# Sequence Changes in a 63-Residue Minibinder Against a Rhodanese-like Protein

The target is a rhodanese-like protein from the Methanomada group; the sequence shown may be one domain of it.

Target sequence: MIKSLSSKEIYDMISKNDDELYILDVRTPAEYKERHIKNAKLINVNDAEFENEINKLDKSKKYIVYCRSGVRSMKACEIMEKSGFKELYNLIGGITNWKNNGFPVEK

Starting binder sequence: QSYAEKVAEMADRYAQKAELLEMLKRDGNADPDDVELLMRMMPDTFRRYLELRRMLKADEAAQ

The predicted pose of the binder on its target:
């Protein structure tokens, strides 16, 4: 299951402190280092090792997947779904829209 | 998940990609790499949709 959610909907999910919910940043290391969402794990979707890295994750858990604009994260969600991930949430408009709507980021 | 549900889900994925493309066009500062990737993904999503439509029709004919 892949579901595209707004920044507000994603923020509300994170605020519930669900210990089965994980956040994946699928951008480059440079983008992550500049700013990212708190507790996000970095796995670059355009890295040759992307599929090997996601296969180390528990595919039964819930994953919020984001990038800058929402495009790379759509690609990442579709690769992850094909690999057997069950519950995937794409952030509409990426971290750009997240920041523009005033939601928190970290350096 | 039924074939009808799979068809609807794939149509929705295509619609979401189309909406994102329109948002990037309106933004004026869209990253060309994002636009290129999205335009590559949309034909693949549409082909998958058509495949699921064929599976649904075959399943209905077998009823």
């Amino acid at each position: 299951m892949i579901k595209s959610l707004s920044s507000k909907e994603i923020y509300d999910m994170i605020s519930k402190n669900d210990d089965e919910l994980y956040i994946l940043d699928v951008r480059t290391p440079a983008e992550y280092k500049e700013r990212h969402i708190k507790n996000a794990k970095l796995i670059n979707v355009n890295d040759a090792e992307f599929e090997n890295e996601i296969n180390k994750l528990d595919k039964s858990k819930k994953y919020i997947v984001y990038c800058r604009s929402g495009v790379r994260s759509m690609k990442a969600c579709e690769i992850m779904e094909k690999s057997g991930f069950k519950e995937l949430y794409n952030l509409i408009g990426g971290i750009t829209n997240w920041k523009n709507n005033g939601f928190p980021v970290e350096k | 998940q039924s074939y009808a549900e799979k068809v609807a889900e794939m149509a929705d994925r295509y619609a979401q990609k189309a909406e994102l493309l329109e948002m990037l066009k309106r933004d004026g500062n869209a990253d060309p790499d994002d636009v290129e990737l999205l335009m590559r993904m949309m034909p693949d999503t549409f082909r998958r949709y058509l495949e699921l439509r064929r599976m649904l029709k075959a399943d209905e004919a077998a009823q």

The structures and the changes in binding described here are all computed predictions; none has been measured.

## 1. L20V + T45A

L20V + T45A / the target: unfavorable, by prediction. The starting design remains the running best. Leu20, in the binder's first helix, packs against the target's Gly70, Val71 and Met74; Val20 keeps only Met74. Thr45, in the second helix, makes slight contact with target Glu78, and Ala45 makes no steady contact. The shorter Val side chain probably fills the Gly70–Val71 surface less well, though the two substitutions are not separated.

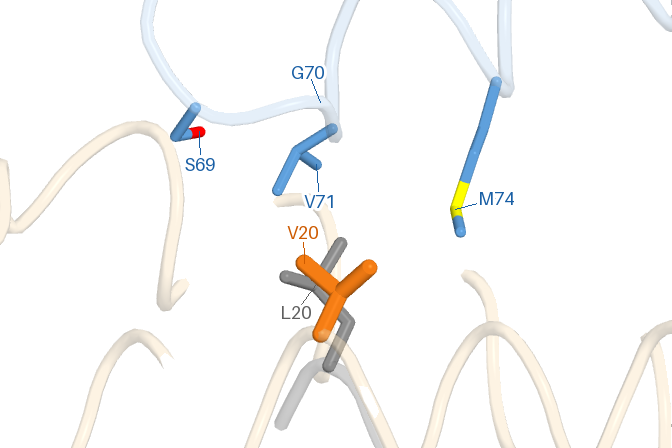
Close-up of L20V, with the old side chain gray, the new one orange, and target residues Ser69, Gly70, Val71 and Met74 blue. Only one of the repeated predictions is pictured each time, with dashes for its possible hydrogen bonds; the description keeps to bonds found in a majority of the models.

## 2. E9L + L20Y

What E9L + L20Y produces, where the target is concerned, is predicted to be essentially unaltered binding. The running best is kept. Glu9, in helix 1, sits near target Glu81, a like charge; Leu9 removes that clash but finds no steady contact of its own. Tyr20 keeps Leu20's packing on Gly70, Val71 and Met74 and adds hydrogen bonds to the backbone of target Ser69 and Gly93. The contacts alone do not explain why these apparent improvements bring no predicted gain.

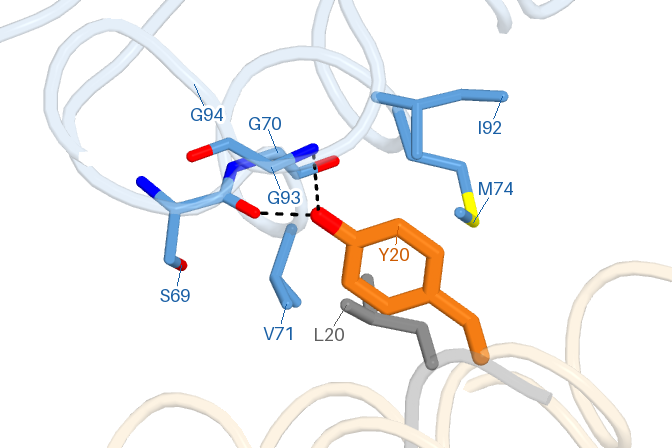
Close-up of L20Y beside target residues Ser69, Gly70, Val71, Met74, Ile92, Gly93 and Gly94.

## 3. D34Q + L37I

The D34Q + L37I variant shows reduced predicted binding to the target, and the running best stands. Asp34, in helix 2, forms a salt bridge with target Arg68, hydrogen-bonds to Ser69 and packs on Val71. Gln34 retains only the Val71 packing. The neighboring loop residue Asp31 also loses its salt bridge with Arg68. Leu37, on the same helix, touches Val71 and Lys75, whereas Ile37 reaches only Val71. A likely contributor is the loss of negative charge opposite Arg68, since Gln is neutral.

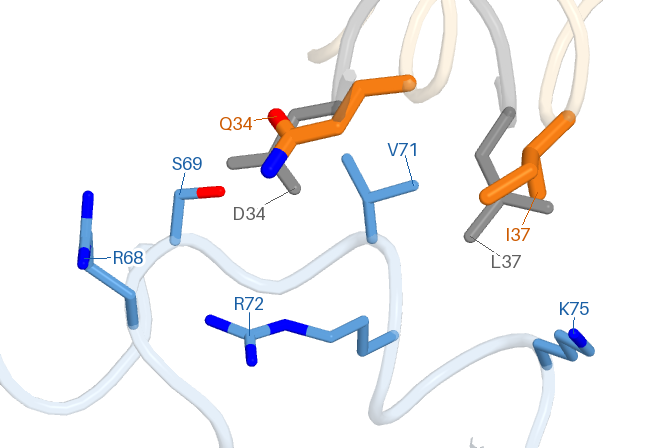
Close-up of D34Q and L37I beside target residues Arg68, Ser69, Val71, Arg72 and Lys75.

## 4. R13K + L24F

All told, the R13K + L24F variant is predicted to bind the target more weakly, so it is not carried forward. Both positions are in helix 1. Lys13 preserves what Arg13 does, packing on target Ile2 and forming a salt bridge with Glu81. Phe24 packs on Val71, where Leu24 makes only slight contact with Ser69 and Val71, but Leu20 loses its own Val71 packing. The larger aromatic ring may displace Leu20 there; the pairing leaves the cause unsettled.

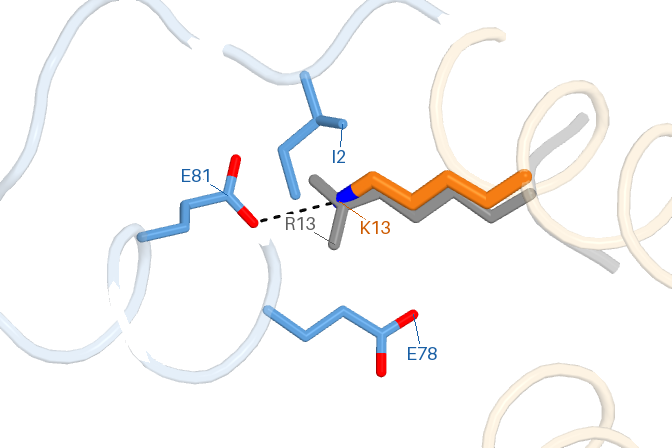
Close-up of R13K beside target residues Ile2, Glu78 and Glu81.

## 5. R13H + D34V + L37G + T45N

If the binder is given R13H + D34V + L37G + T45N, it will likely bind the target much worse. The running best is unchanged. The model offers no trustworthy placement for this variant, so its new contacts cannot be read. At stake are Arg13's salt bridge with target Glu81, Asp34's polar contacts with Arg68 and Ser69, Leu37's packing on Val71 and Lys75, and Thr45's slight contact with Glu78. Val34 cannot supply a charge and Gly37 has no side chain to pack, which plausibly contributes to the large drop, but no single substitution can be blamed.

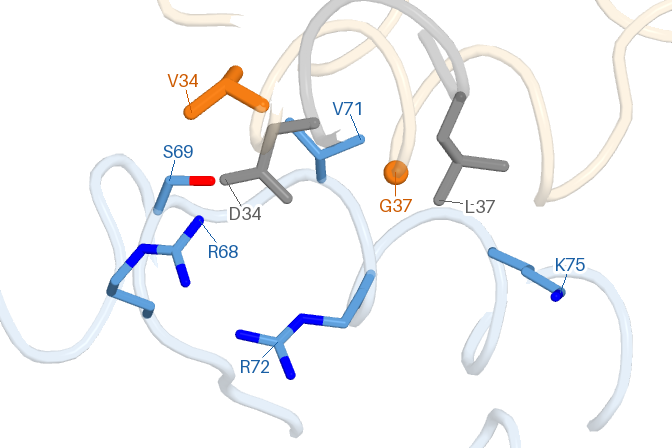
Close-up of D34V and L37G, laid onto the earlier design's pose, beside target residues Arg68, Ser69, Val71, Arg72 and Lys75.

## 6. E19R + L38V

E19R + L38V / the target: favorable, by prediction. This variant becomes the running best, and both substitutions are carried forward. Glu19, in helix 1, has no steady target contact, while Arg19 packs on target Ile92. In helix 2, Val38 still packs on Val71, as Leu38 does. Nearby, Gln16 gains a hydrogen bond to the backbone of Ser4 and packing on Met74, and Leu20 adds Ile92. The longer Arg side chain may help by covering Ile92, but the pair is not separated.

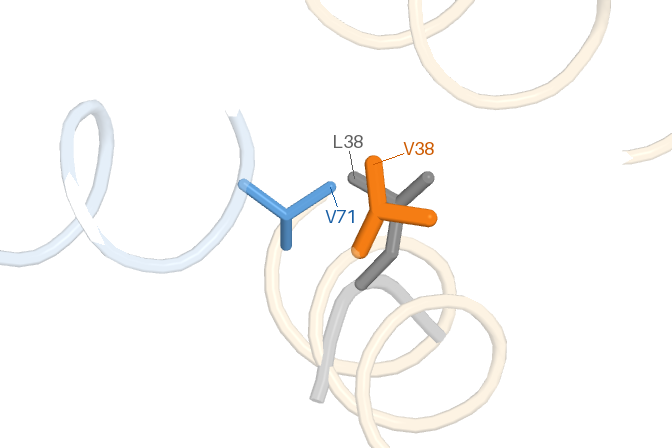
Close-up of L38V beside target residue Val71.

## 7. K17I + M41L + T45V + R48Y

What K17I + M41L + T45V + R48Y produces, where the target is concerned, is much weaker predicted binding. The running best stays in place. No reliable pose is available for the new side chains. Before the change, Lys17 in helix 1 packs on target Met74 and forms a salt bridge with Glu78. In helix 2, Met41 packs on Met74 and Lys75, while Thr45 and Arg48 only graze Glu78. Ile17 cannot replace the positive charge facing Glu78, one plausible part of the loss among four simultaneous substitutions.

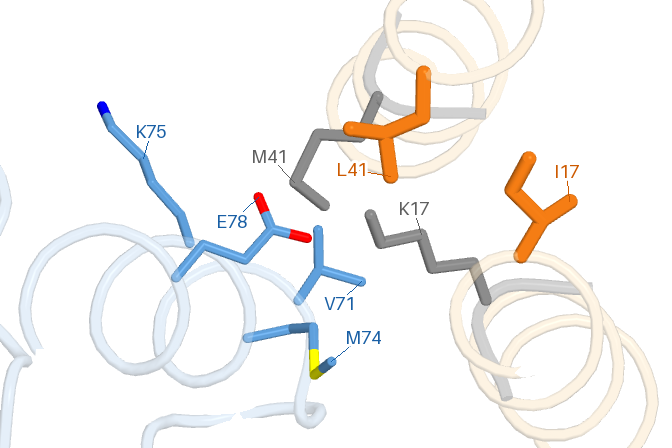
Close-up of M41L and K17I beside target residues Val71, Met74, Lys75 and Glu78.

## 8. L24V + V38W

The L24V + V38W variant shows reduced predicted binding to the target and is set aside. Val24, in helix 1, keeps a faint contact with target Ser69 but loses Leu24's faint contact with Val71. In helix 2, Trp38 only grazes Val71, where Val38 packs firmly. Met41 also gives up Lys75, although Arg13 gains packing on Met74. Trp is probably too bulky to settle against Val71 as the smaller side chain does; the contribution of L24V remains open.

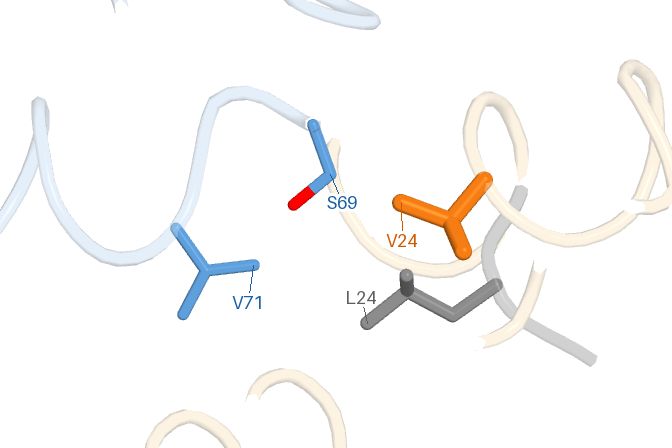
Close-up of L24V beside target residues Ser69 and Val71.

## 9. Q16Y + D34S

All told, the Q16Y + D34S variant is predicted to bind the target more weakly, leaving the running best as it is. In helix 1, Gln16 hydrogen-bonds to both the backbone and side chain of target Ser4 and packs on Ser4 and Met74. Tyr16 keeps the packing, adds Ile92 and hydrogen-bonds to Asn90, but loses the Ser4 hydrogen bonds. In helix 2, Ser34 retains Asp34's packing on Val71 without its salt bridge to Arg68 or hydrogen bond to Ser69. Leu20 and Met23 lose Ile92. The missing charge at position 34 is a likely factor, and new contacts elsewhere, including an Arg48–Glu81 salt bridge, do not compensate.

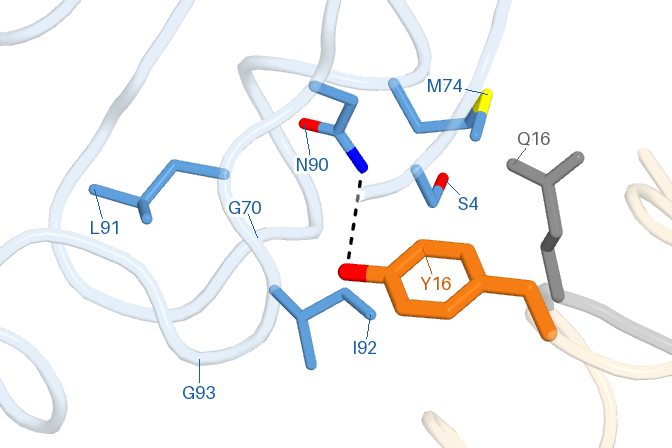
Close-up of Q16Y beside target residues Ser4, Gly70, Met74, Asn90, Leu91, Ile92 and Gly93.

## 10. K17L + V38L

If the binder is given K17L + V38L, it will likely bind the target no differently. The running best is retained. Leu17, in helix 1, loses Lys17's salt bridge with target Glu78 and leaves only a slight contact with Met74. In helix 2, Leu38 packs on Val71 just as Val38 does. The level result suggests that the Lys17 salt bridge contributes little here, or that its loss is offset; the contacts cannot tell these apart.

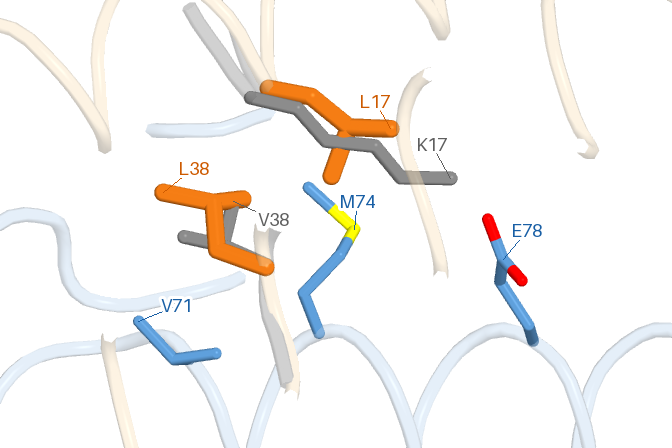
Close-up of K17L and V38L beside target residues Val71, Met74 and Glu78.

## 11. R19F + M41L

R19F + M41L / the target: strongly unfavorable, by prediction. Neither substitution is carried forward. In helix 1, Phe19 has no steady contact, whereas Arg19 packs on target Ile92. In helix 2, Leu41 keeps Lys75 but loses Met41's packing on Met74. Leu20 also loses Ile92, and Gln16 loses its Met74 packing and its hydrogen bond to the Ser4 backbone. Glu9 gains one to the Ile2 backbone. The shorter reach of Leu41 may contribute, though the two substitutions cannot be ranked.

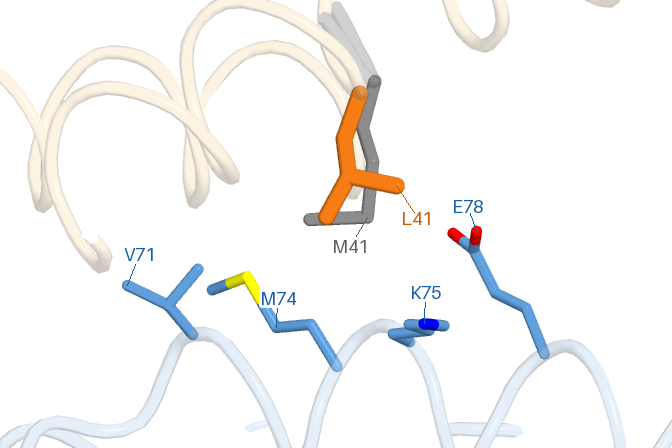
Close-up of M41L beside target residues Val71, Met74, Lys75 and Glu78.

## 12. Q16Y + R19Q

What Q16Y + R19Q produces, where the target is concerned, is weaker predicted binding, and the running best holds. Both positions lie in helix 1. Tyr16 packs on target Ser4 and Ile92 but loses Gln16's Ser4 hydrogen bonds and Met74 packing. Gln19 makes no steady contact, unlike Arg19 on Ile92. Leu20 and Met23 also leave Ile92, and Asp34 loses its hydrogen bond to Ser69. The bulky Tyr16 may crowd its neighbors off Ile92, although R19Q changes the same area.

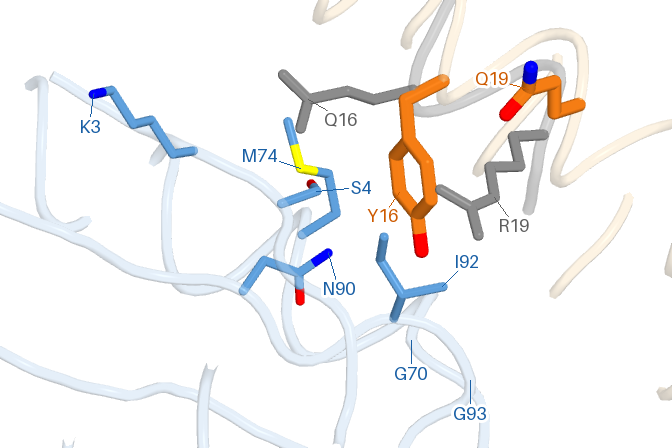
Close-up of Q16Y and R19Q beside target residues Lys3, Ser4, Gly70, Met74, Asn90, Ile92 and Gly93.

## 13. E9R + D34R + M41L + T45I

The E9R + D34R + M41L + T45I variant shows much reduced predicted binding to the target. The running best is untouched. The new side chains cannot be placed with confidence. In the running best, Glu9 in helix 1 lies near the like charge of target Glu81. In helix 2, Asp34 bridges to Arg68, Met41 packs on Met74 and Lys75, and Thr45 grazes Glu78. Arg34 would put positive charge opposite Arg68, so repulsion is a reasonable suspect, but the four substitutions are not isolated.

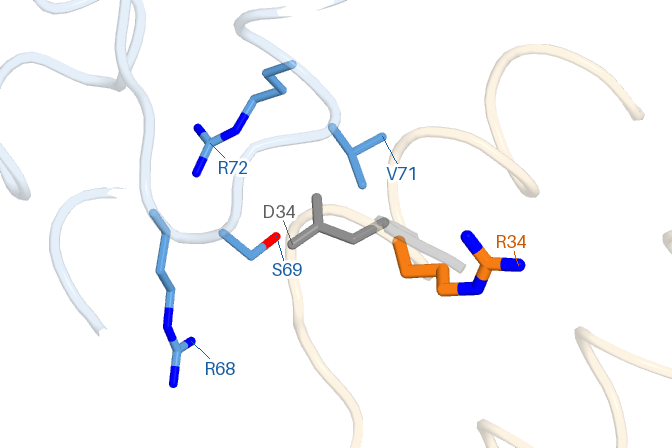
Close-up of D34R beside target residues Arg68, Ser69, Val71 and Arg72.

## 14. R13H + Q16N + K17Q + D34E

All told, the R13H + Q16N + K17Q + D34E variant is predicted to bind the target more weakly and is not adopted. Three changes fall in helix 1. His13 replaces Arg13's salt bridges to target Glu78 and Glu81 with a hydrogen bond to Glu78. Asn16 packs on Ser4 but loses Gln16's hydrogen bonds and Met74 packing. Gln17 keeps Met74 and exchanges Lys17's salt bridge with Glu78 for a hydrogen bond. In helix 2, Glu34 preserves all of Asp34's contacts. Weaker charge pairing with the acidic residues probably matters, as may the shorter Asn16.

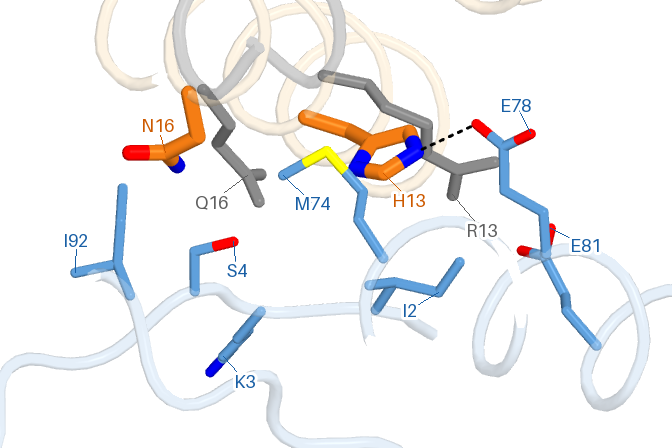
Close-up of Q16N and R13H beside target residues Ile2, Lys3, Ser4, Met74, Glu78, Glu81 and Ile92.

## 15. M10L + Q16Y + M23Q + L56A

If the binder is given M10L + Q16Y + M23Q + L56A, it will likely bind the target worse. The running best remains. Tyr16, in helix 1, packs on target Ser4, Met74 and Ile92 but loses Gln16's hydrogen bonds to Ser4. On the same helix, Gln23 drops Met23's packing on Ile92, and Leu20 loses Gly70 and Ile92. Positions 10 in helix 1 and 56 in helix 2 have no steady target contact before or after. Replacing nonpolar Met23 with polar Gln plausibly weakens the Ile92 patch, but the effects remain entangled.

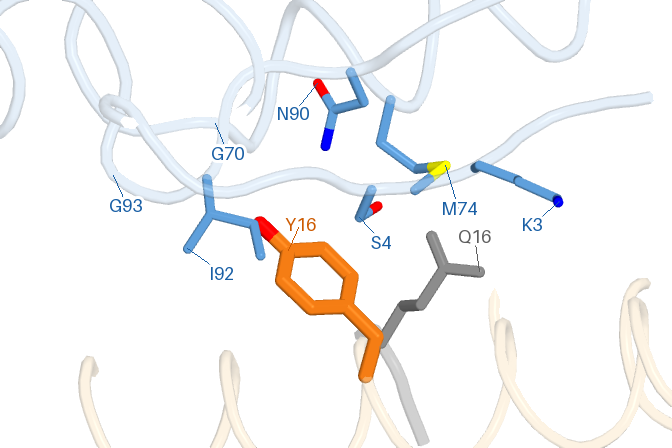
Close-up of Q16Y beside target residues Lys3, Ser4, Gly70, Met74, Asn90, Ile92 and Gly93.

## 16. R19M + L20N

R19M + L20N / the target: no effect, by prediction. The running best is kept. These neighbors sit in helix 1. Met19 loses Arg19's packing on target Ile92. Asn20 keeps Val71 and hydrogen-bonds to the Gly70 backbone, but gives up Leu20's packing on Gly70 and Ile92. Gln16 exchanges its Ser4 hydrogen bonds for Ile92 packing, Met23 leaves Ile92, and Asp34 gains a salt bridge with Arg72. New polar contacts may offset the lost nonpolar packing.

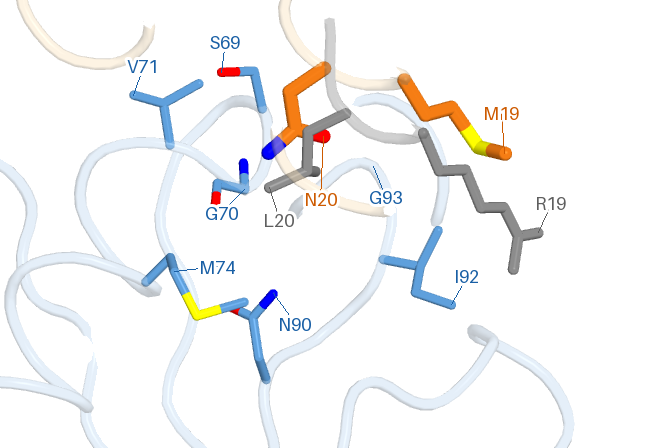
Close-up of L20N and R19M beside target residues Ser69, Gly70, Val71, Met74, Asn90, Ile92 and Gly93.

## 17. E9Q + L20N

What E9Q + L20N produces, where the target is concerned, is predicted to be unaltered binding, so the running best does not change. In helix 1, Gln9 removes the like charge near target Glu81 without making a steady contact. Asn20 again packs on Val71 and hydrogen-bonds to the Gly70 backbone, losing Leu20's reach to Ile92. Gln16 again trades its Ser4 hydrogen bonds for Ile92, while Asp34 gains Arg72. As before, polar gains may balance packing losses.

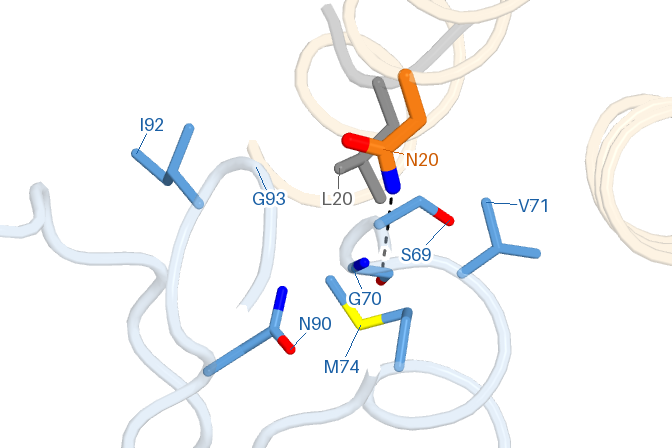
Close-up of L20N beside target residues Ser69, Gly70, Val71, Met74, Asn90, Ile92 and Gly93.

## 18. R13M + Q16S + L20N + D31T

The R13M + Q16S + L20N + D31T variant shows much reduced predicted binding to the target, and the running best survives. There is no dependable pose from which to read new contacts. The helix 1 residues replaced are Arg13, which bridges to target Glu78 and Glu81; Gln16, which hydrogen-bonds to Ser4; and Leu20, which packs on Gly70, Val71 and Ile92. In the loop, Asp31 bridges to Arg68. Met13 and Thr31 both remove charges that pair with the target, a probable contributor, though not an isolated one.

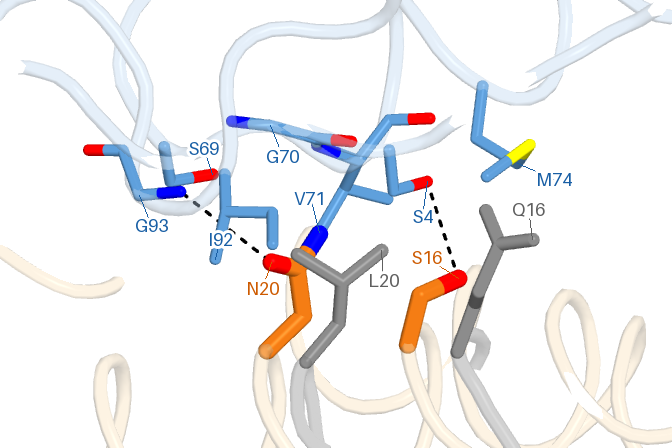
Close-up of L20N and Q16S beside target residues Ser4, Ser69, Gly70, Val71, Met74, Ile92 and Gly93.

## 19. A11E + L20I + V38L + R40K

All told, the A11E + L20I + V38L + R40K variant is predicted to bind the target more strongly. It becomes the running best, with all four substitutions carried forward. In helix 1, Ile20 keeps Leu20's packing on target Gly70, Val71 and Ile92 and adds Met74; Met23 gains Asn97. In helix 2, Leu38 packs on Val71, as Val38 does. Positions 11 in helix 1 and 40 in helix 2 have no steady target contact before or after. Ile20's broader nonpolar contact may help, but the gain belongs to the group.

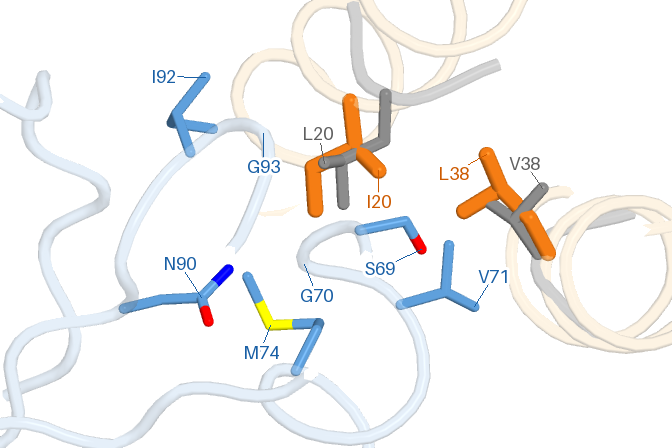
Close-up of L20I and V38L beside target residues Ser69, Gly70, Val71, Met74, Asn90, Ile92 and Gly93.

## The best design

The last variant is the best overall, and its predicted binding is far stronger than the starting design's. It differs from the start by A11E, E19R, L20I and R40K; position 38 is Leu once more.

Final binder sequence: QSYAEKVAEMEDRYAQKARILEMLKRDGNADPDDVELLMKMMPDTFRRYLELRRMLKADEAAQ

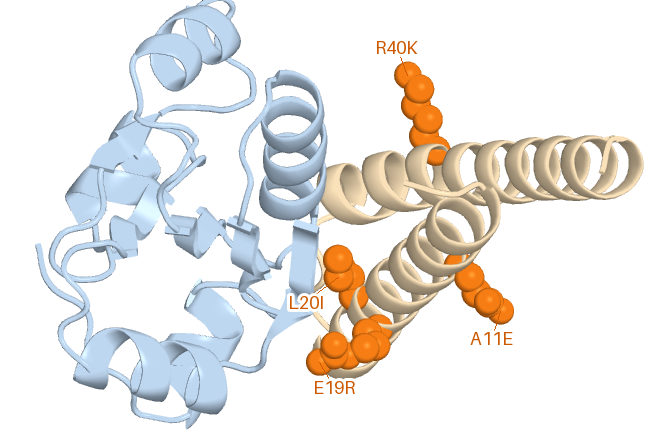
The whole final complex, with the target pale blue, the binder pale orange, and the side chains that differ from the start shown as orange spheres.

## What this target wants from a binder

The predictions favor a nonpolar center on helix 1. Position 20 suits Leu or Ile against target Gly70, Val71, Met74 and Ile92. Val accompanies a loss, while Tyr and Asn each appear in pairs that change little. Met23 extends this patch along Ile92. On helix 2, Leu37 and Met41 cover Val71, Met74 and Lys75, and every combination replacing either one is predicted to bind worse. Position 38 accepts Val or Leu, but the pair containing Trp loses.

Around that center, charge should complement the target. Acidic Asp31 and Asp34 face Arg68, and every variant replacing either is predicted to be weaker. Even D34E, which keeps the contacts, appears in a losing group, so its own effect is unknown. Arg13 suits Glu78 and Glu81; variants with Lys, His or Met there all fall behind, always alongside other changes. Lys17 makes similar contacts but seems less critical, since K17L + V38L is neutral.

Gln16 fits Ser4 with a polar side chain of moderate length; Tyr, Asn and Ser occur only in weaker combinations. Arg19 can cover Ile92, but the neutral R19M + L20N pair cautions against calling it essential. Relieving the like charge between Glu9 and Glu81 brings no predicted gain in either pair that tests it.

The predictions therefore advise against removing the acidic residues facing Arg68, trimming the nonpolar center, or placing large aromatics at positions 16 and 38. Because every variant combines substitutions, these remain preferences to test singly, not settled rules.